Fitting an antibody to the helical surface of YciE

This site on the ferritin-like metal-binding protein YciE, from Eubacteriales, posed a problem of mixed chemistry. Its helices placed charged and polar side chains beside aromatic ones, so a binder had to cover nonpolar surface while compensating polar groups for the water they lost. All structures and binding outcomes here were computed predictions, and none was measured.

Target sequence: MQPISDSQMYGLFEELIITKRRQRMIEERLFQGMARPIHRKWMYERVQDQYKHERMIQEIANMYLNEEIKIDAIEHNTIPNYSIVQELGNRLEGVASNIQLMAHISQPIEDFKLYKMINSMMSDEYIYQTRLVKMLTEK

Starting antibody Fv: VH: QVQLQESGPGLVKPSQTLSLTCSFSGFPSDDYDLTIGWIRQPSGKGLEWLAHIYFDGTDNYNPSLKSRLTISKDTSKNQVSLKITSVTAADTAVYFCARLDFEPPGFDSWGQGTLVTVSS VL: DIQMTQSTSSLSASVGDRVTITCRASQSVDDILNWYQQKPGKAVKLLIYWASNLESGVPSRFSGSGSGTDYTLTISSLQQEDFATYFCQQLLSTKYTFGQGTKLEIK

The predicted pose of the binder on its target:
Amino acid sequence: MQPISDSQMYGLFEELIITKRRQRMIEERLFQGMARPIHRKWMYERVQDQYKHERMIQEIANMYLNEEIKIDAIEHNTIPNYSIVQELGNRLEGVASNIQLMAHISQPIEDFKLYKMINSMMSDEYIYQTRLVKMLTEK
Amino acid sequence: QVQLQESGPGLVKPSQTLSLTCSFSGFPSDDYDLTIGWIRQPSGKGLEWLAHIYFDGTDNYNPSLKSRLTISKDTSKNQVSLKITSVTAADTAVYFCARLDFEPPGFDSWGQGTLVTVSS
Amino acid sequence: DIQMTQSTSSLSASVGDRVTITCRASQSVDDILNWYQQKPGKAVKLLIYWASNLESGVPSRFSGSGSGTDYTLTISSLQQEDFATYFCQQLLSTKYTFGQGTKLEIK
């Protein structure tokens, strides 16, 4: 079993930030297209969580690596047209990917404070997952 | 450091099309979430949201005015434009452009406004 | 449509006074409500976002509170520069709506 190097951890933090920024752009557009107030509230809260998570990931990276993760300009690709239902399904797959990546990042972390920060972000992902299922099944 | 500046015709005759332009600067090069909206204020009255347009060109309109509004983005000039067709005296107002953001959520940077008068 | 009502169109107050401005929504806006300050000849400023969060650079004498349909903006000790018109706005519905405004004037 190979230990995760600092260079590999940097790459994992970078991947998580980029992934969550792309998700946030889509989630902002979902918010604009949703009609039900409760669904709009949940999506708005998700967008706020994504901003919070990026700050937390940078804090974790600074404490673990003594580095700031440098993110290049986000790609210029347009967000594809999609139905709200299809995109809510895609957001569920994104939750699974986020949790898997955060679990991977947590493996070499021995500092209990950093571990608790990662678990807090995972908790937010599970709340979002529950809300996504509700959005897909409610009228 | 975000700066927005409205420009418009000042005076427009009834039934014509009102055209407004918002020029913006001072954005970080990696801010691809930029969303610009238009809000108006008739003299002595409250604020009315008109429309906004996202980085990718997706637009949203005030449904009460949608049939008369067109918002568009000029990718080469850092400009967002609003057109209002078939204007009447009720369209006389100060017109503002503003950035619509999600952190903080809301219209967090505004231009100074430009007065448009609809009069014969 | 969610209507935002500021029942008081103007208030008179003196420097140093505590001032409360109210805003009522026609249905719950679940704290997705902002407060703005407008002065003649100046850009509108965002003061409070999501009911109670202070925007960067806004003095701590400003605060927001409330929930559901009833919200307030409070200025704890009024300063000369605080004389302005204040608007609430909801961002929950697809049609963004503002209150009619409350003008705060010198007594």

Numbering is sequential along each chain. Antibody residues carry VH or VL, and unlabelled residues belong to the target.

Step 1 changed L to W at VL position 92, where leucine lay against P37 and made a backbone hydrogen bond to R40. The mutation seemed to diminish predicted affinity greatly, and the starting design remained the current lead. No reliable binding geometry emerged, so crowding by the larger ring was only a guess.

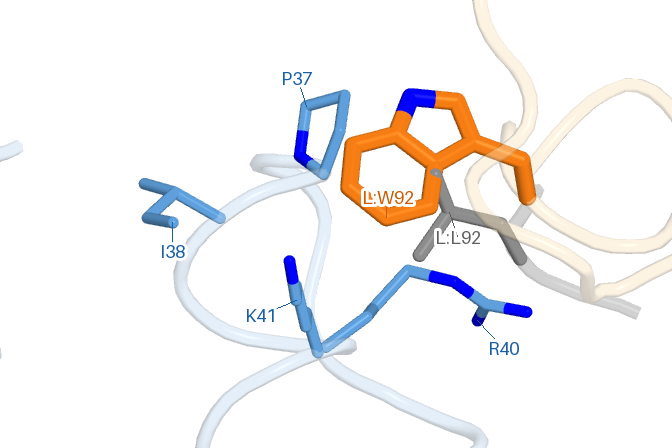
L to W at VL position 92 near P37 and R40, with the old side chain gray, the new one orange and target residues blue. These views use one predicted model apiece and draw its polar contacts as dashes; only those that persist from model to model count as bonds in the text.

Step 2 combined F to W at VH position 55, which grazed H76, with P to F at VH position 105, which touched Y44. For predicted binding, the pair was beneficial and was kept. VH W55 reached M25, H76 and I79, while VH F105 covered F31 and Y44. Either larger side chain could have helped by burying more surface.

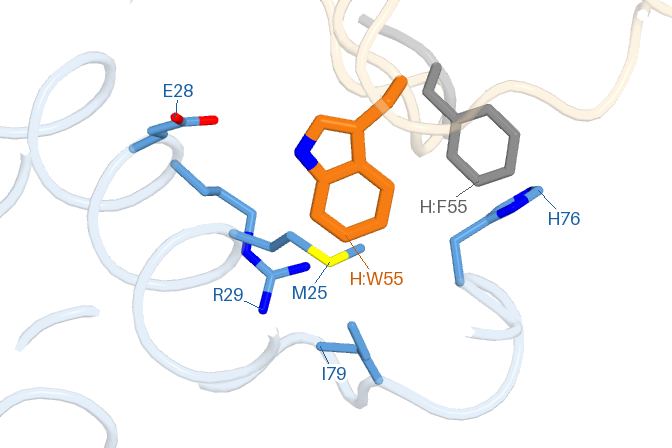
F to W at VH position 55, near M25, H76 and I79.

Consider step 3: Y to F at VH position 32, F to L at VH position 105 and T to N at VL position 94. The old residues touched M25 and H76, F31 and Y44, and R40, respectively. The set tended to leave modelled binding alone and was dropped. VH L105 kept both partners while the other two loosened their contacts, suggesting that leucine could stand in for the ring.

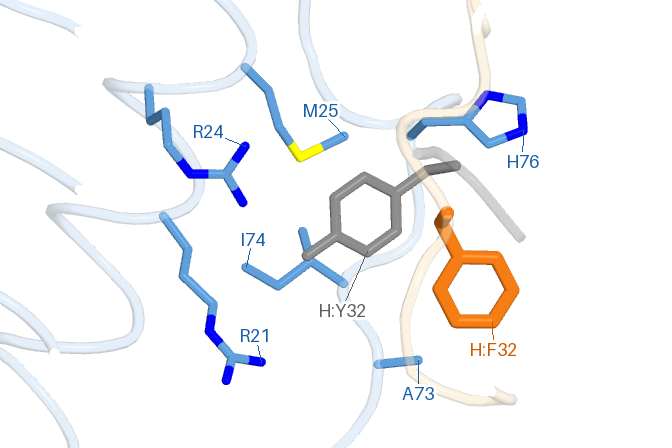
Y to F at VH position 32, near M25, I74 and H76.

Step 4 paired F to E at VH position 105, beside F31 and Y44, with L to W at VL position 92, beside P37 and R40. Predicted affinity seemed to fall sharply, and neither was kept. No dependable complex emerged. Burying a carboxylate might have been costly, but the tryptophan alone had already caused a similar loss.

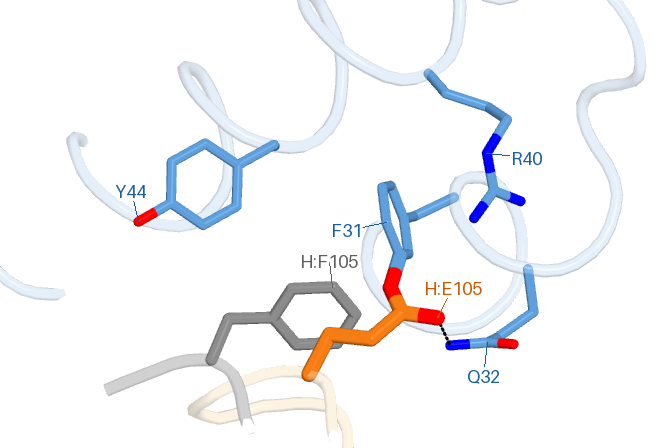
F to E at VH position 105, near F31 and Y44.

Step 5 changed F to M at VH position 102, whose ring met E28, F31, Q32 and V47. For predicted binding, this was detrimental, so phenylalanine stayed. Methionine touched E28, F31, Y44 and V47 and preserved the backbone hydrogen bond to Q48. A rigid, flat ring probably filled this space better than a flexible chain.

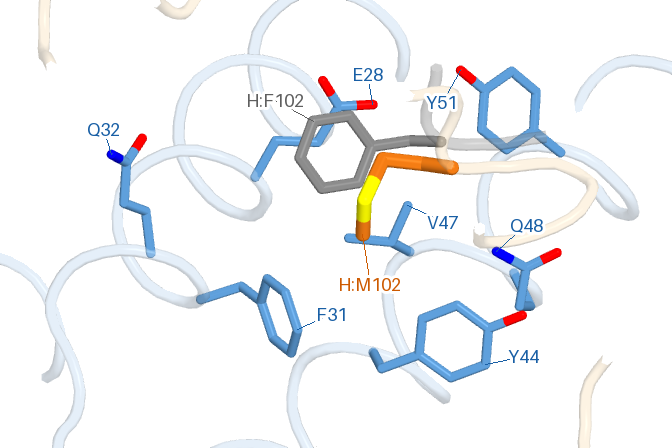
F to M at VH position 102, near E28, F31 and V47.

Consider step 6, N to F at VH position 60, where asparagine only brushed Q32. It tended to improve computed binding and entered the current lead. The ring rested on R29 and Q32, plausibly covering their methylene groups. Nearby, VH T58 gained contact with R29, while VH W55 lost M25 and I79.

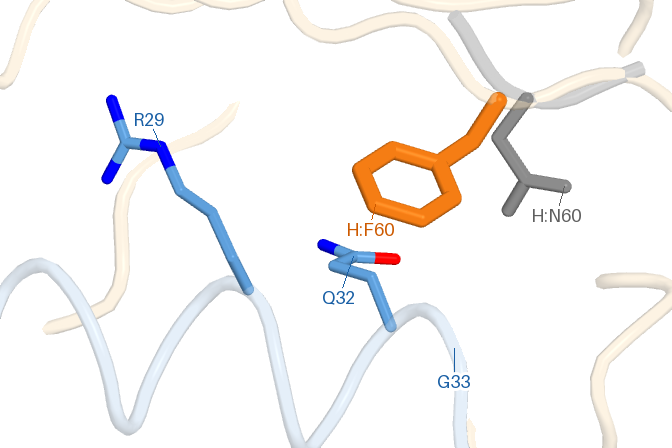
N to F at VH position 60, near R29, Q32 and G33.

Step 7 joined F to V at VH position 60, over R29 and Q32, with D to E at VL position 30, against K41. The pair seemed to diminish predicted affinity and was discarded. VL E30 gained a salt bridge to K41, but VH V60 no longer reached R29. The lost ring contact may have outweighed the new charge pair.

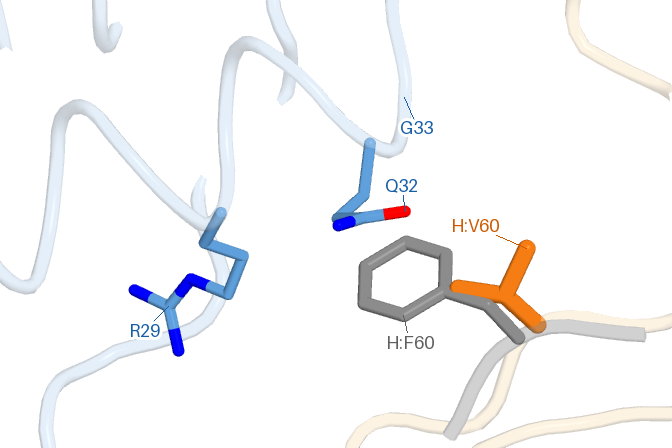
F to V at VH position 60, near R29 and Q32.

Step 8 changed Y to H at VH position 32, H to L at VH position 52 and L to V at VL position 91. The tyrosine had touched I74, E75 and H76, the histidine had hydrogen-bonded to Q32, and the leucine had grazed F31 and R40. For modelled binding, the trio was beneficial and was carried forward. VH H32 hydrogen-bonded to Y51, VH L52 lay against Q32, and the VL V91 backbone bonded to R40. The new hydrogen bonds may have helped, though no mutation could be credited individually.

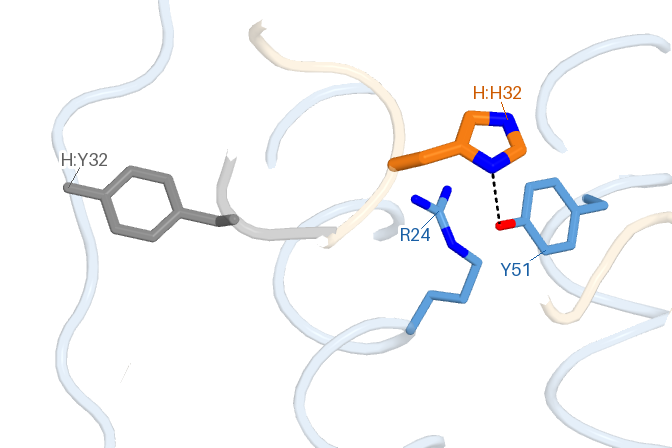
Y to H at VH position 32, near R24 and Y51, with the old binder overlaid on the new pose.

Take step 9: Y to D at VH position 54, F to L at VH position 105 and T to M at VL position 94. The tyrosine covered E28 and R29 and hydrogen-bonded to Q32, the phenylalanine met F31 and Y44, and the threonine skimmed Q32, M34, A35 and R40. Predicted binding worsened greatly, and the set was rejected. VH L105 kept its partners and VL M94 settled against M34, A35 and R40, but VH D54 scarcely reached R29 and VH H32 lost Y51. Removing the tyrosine was a plausible cause.

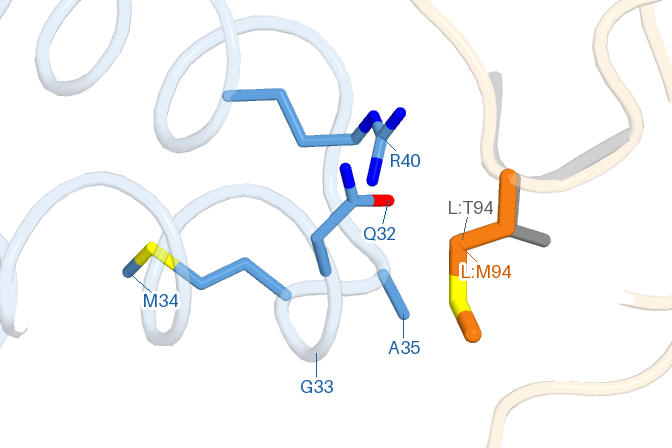
T to M at VL position 94, near M34, A35 and R40.

Step 10 changed D to E at VH position 30, beside A73; Y to K at VH position 54, over E28, R29 and Q32; and S to I at VL position 93, whose backbone bonded to R40. These seemed to diminish computed affinity and were dropped. VH E30 made a backbone hydrogen bond to H76, VH K54 touched only R29, and VL I93 traded R40 for P37. The loss again suggested, without isolating it, a role for the tyrosine.

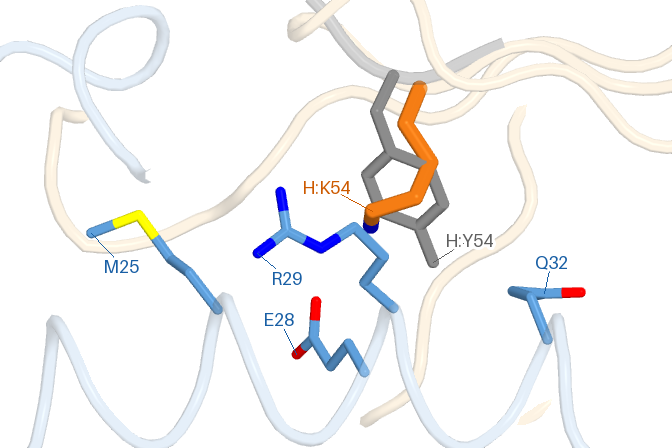
Y to K at VH position 54, near E28, R29 and Q32.

Step 11 paired D to E at VH position 56, salt-bridged to R29, with I to G at VL position 32, against K41. For predicted binding, this was beneficial, and both joined the current lead. VH E56 kept the bridge and reached I79, while VL G32 made no lasting contact. Glutamate's extra reach or the room left by glycine could have been responsible.

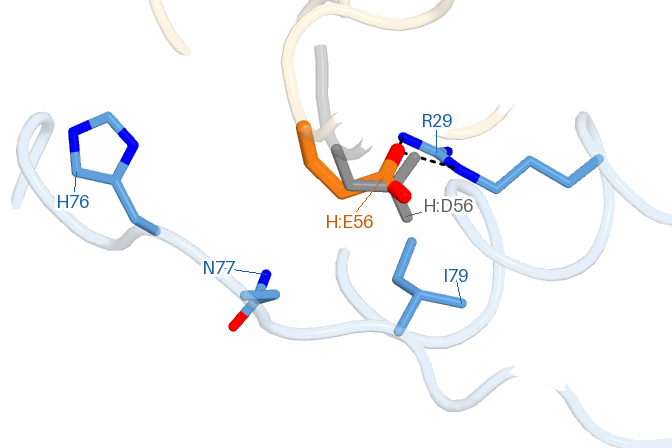
D to E at VH position 56, near R29 and I79.

Consider step 12: L to I at VH position 52, against Q32; F to T at VH position 102, against E28, F31 and V47; and Y to F at VL position 96, hydrogen-bonded to Q32. The set tended to worsen modelled binding and was discarded. VH I52 kept Q32, whereas VL F96 exchanged it for F31. VH T102 hydrogen-bonded to E28 and Y51 but left F31 and V47, so the new polar contacts may not have repaid the lost packing.

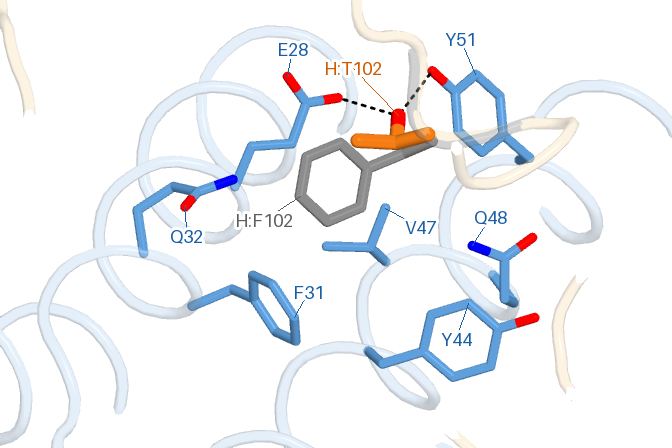
F to T at VH position 102, near E28, F31, V47 and Y51.

Step 13 changed F to Y at VH position 60, over R29, Q32 and G33; E to S at VH position 103, touching Y51 and salt-bridged to R55; and W to I at VL position 50, against K41 and Y44. Predicted affinity seemed to drop steeply, and the current lead stood. The antibody sat differently, with VH Y60 bonding to Q32, VH S103 bonding to E45 and VL I50 touching P37. Losing the bridge or the broad tryptophan ring may have unseated it.

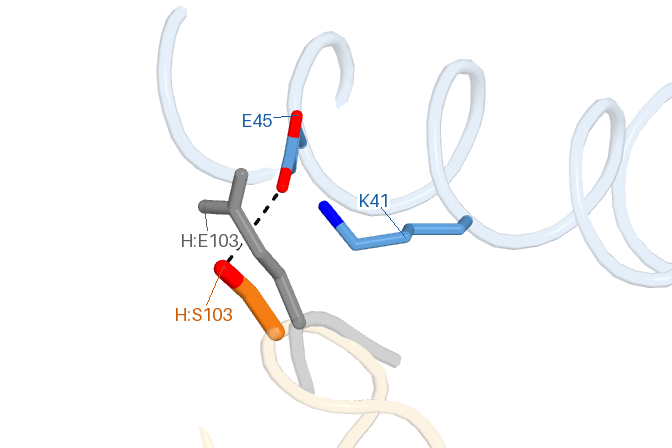
E to S at VH position 103, near K41 and E45, with the old binder overlaid on the new pose.

Step 14 combined T to K at VH position 58, against R29, with T to Q at VL position 94, loosely beside Q32, M34, A35 and R40. For computed binding, the pair was strongly detrimental and was rejected. The antibody moved, bringing VH K58 to Y115 and VL Q94 to D111 and F112. Repulsion between lysine and R29 was one possible trigger.

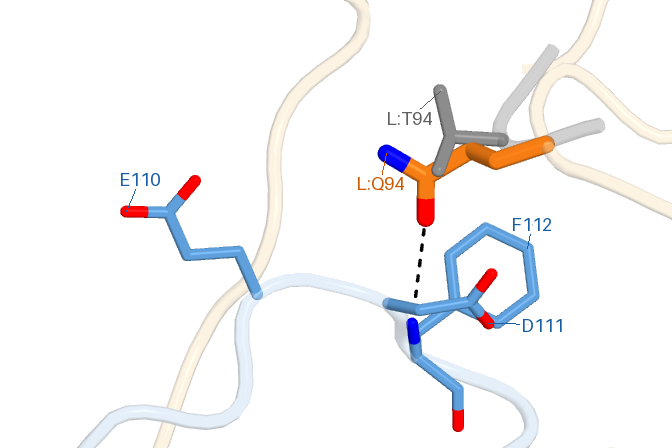
T to Q at VL position 94, near D111 and F112, with the old binder overlaid on the new pose.

Take step 15: T to V at VH position 58, against R29; D to Y at VL position 30, salt-bridged to K41; and Y to W at VL position 96, hydrogen-bonded to Q32. These tended to leave predicted binding alone and were not kept. VH V58 lost steady contact, VL Y30 spread over P37, I38 and K41, and VL W96 leaned on Q32. Added packing perhaps balanced the lost polar interactions.

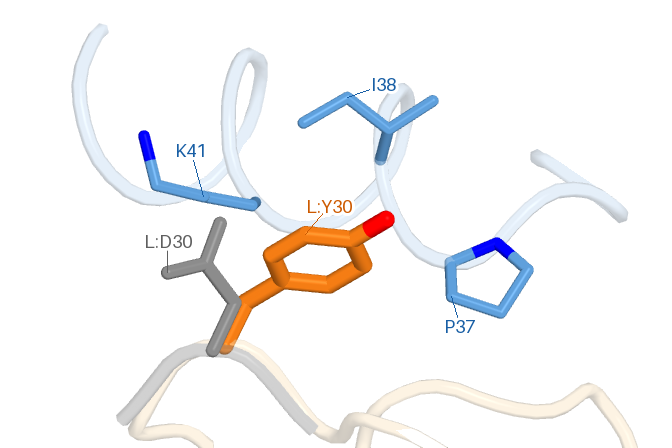
D to Y at VL position 30, near P37, I38 and K41.

Step 16 changed only F to Y at VH position 60, over R29, Q32 and G33. It seemed to leave predicted affinity intact, and phenylalanine stayed. Tyrosine still covered R29 and Q32 and hydrogen-bonded to the R29 backbone. This tolerance suggested that the loss in step 13 involved the other mutations.

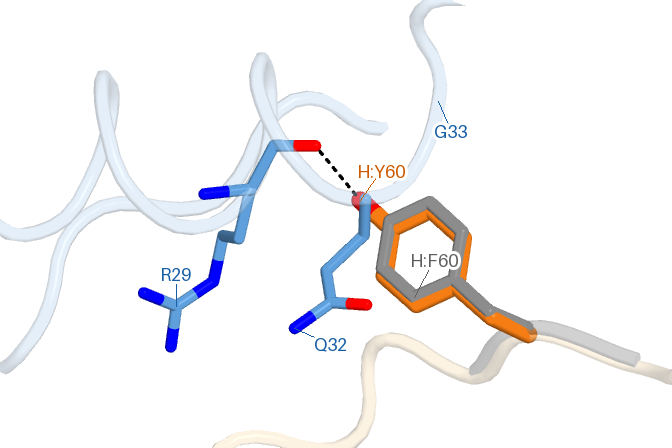
F to Y at VH position 60, near R29, Q32 and G33.

The best design overall came from step 11 and was predicted to bind far better than the start. Its new residues were VH H32, VH L52, VH W55, VH E56, VH F60, VH F105, VL G32 and VL V91.

Final sequence: VH: QVQLQESGPGLVKPSQTLSLTCSFSGFPSDDHDLTIGWIRQPSGKGLEWLALIYWEGTDFYNPSLKSRLTISKDTSKNQVSLKITSVTAADTAVYFCARLDFEPFGFDSWGQGTLVTVSS VL: DIQMTQSTSSLSASVGDRVTITCRASQSVDDGLNWYQQKPGKAVKLLIYWASNLESGVPSRFSGSGSGTDYTLTISSLQQEDFATYFCQQVLSTKYTFGQGTKLEIK

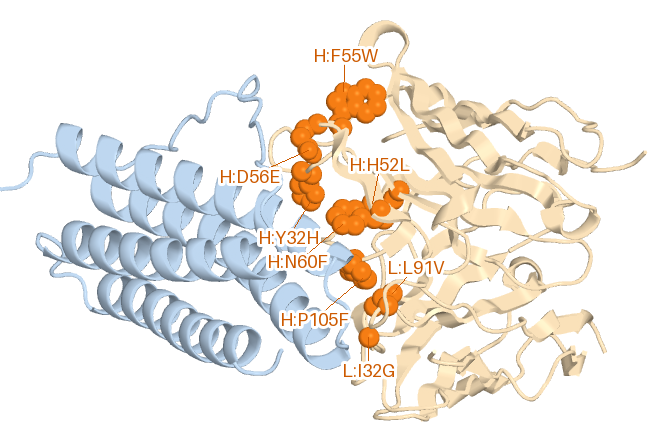
The whole final complex, with the target pale blue, the binder pale orange and side chains that differ from the start as orange spheres.

The predictions favored rings laid across this target's helices. Single mutations supported phenylalanine at VH 102, against F31 and V47, and phenylalanine or tyrosine at VH 60, over R29 and Q32. Combined mutations pointed less directly to tyrosine at VH 54, a sizeable nonpolar residue at VH 105 and tryptophan at VL 50. Around these, the favored design placed glutamates at VH 56 and VH 103 opposite R29 and R55, histidine at VH 32 beside Y51, and the backbone of VL 91 and VL 93 against R40. The predictions argued against tryptophan at VL 92 and against giving up the ring at VH 102. More tentatively, they disfavored charged replacements at VH 54, valine at VH 60 and lysine at VH 58, next to R29.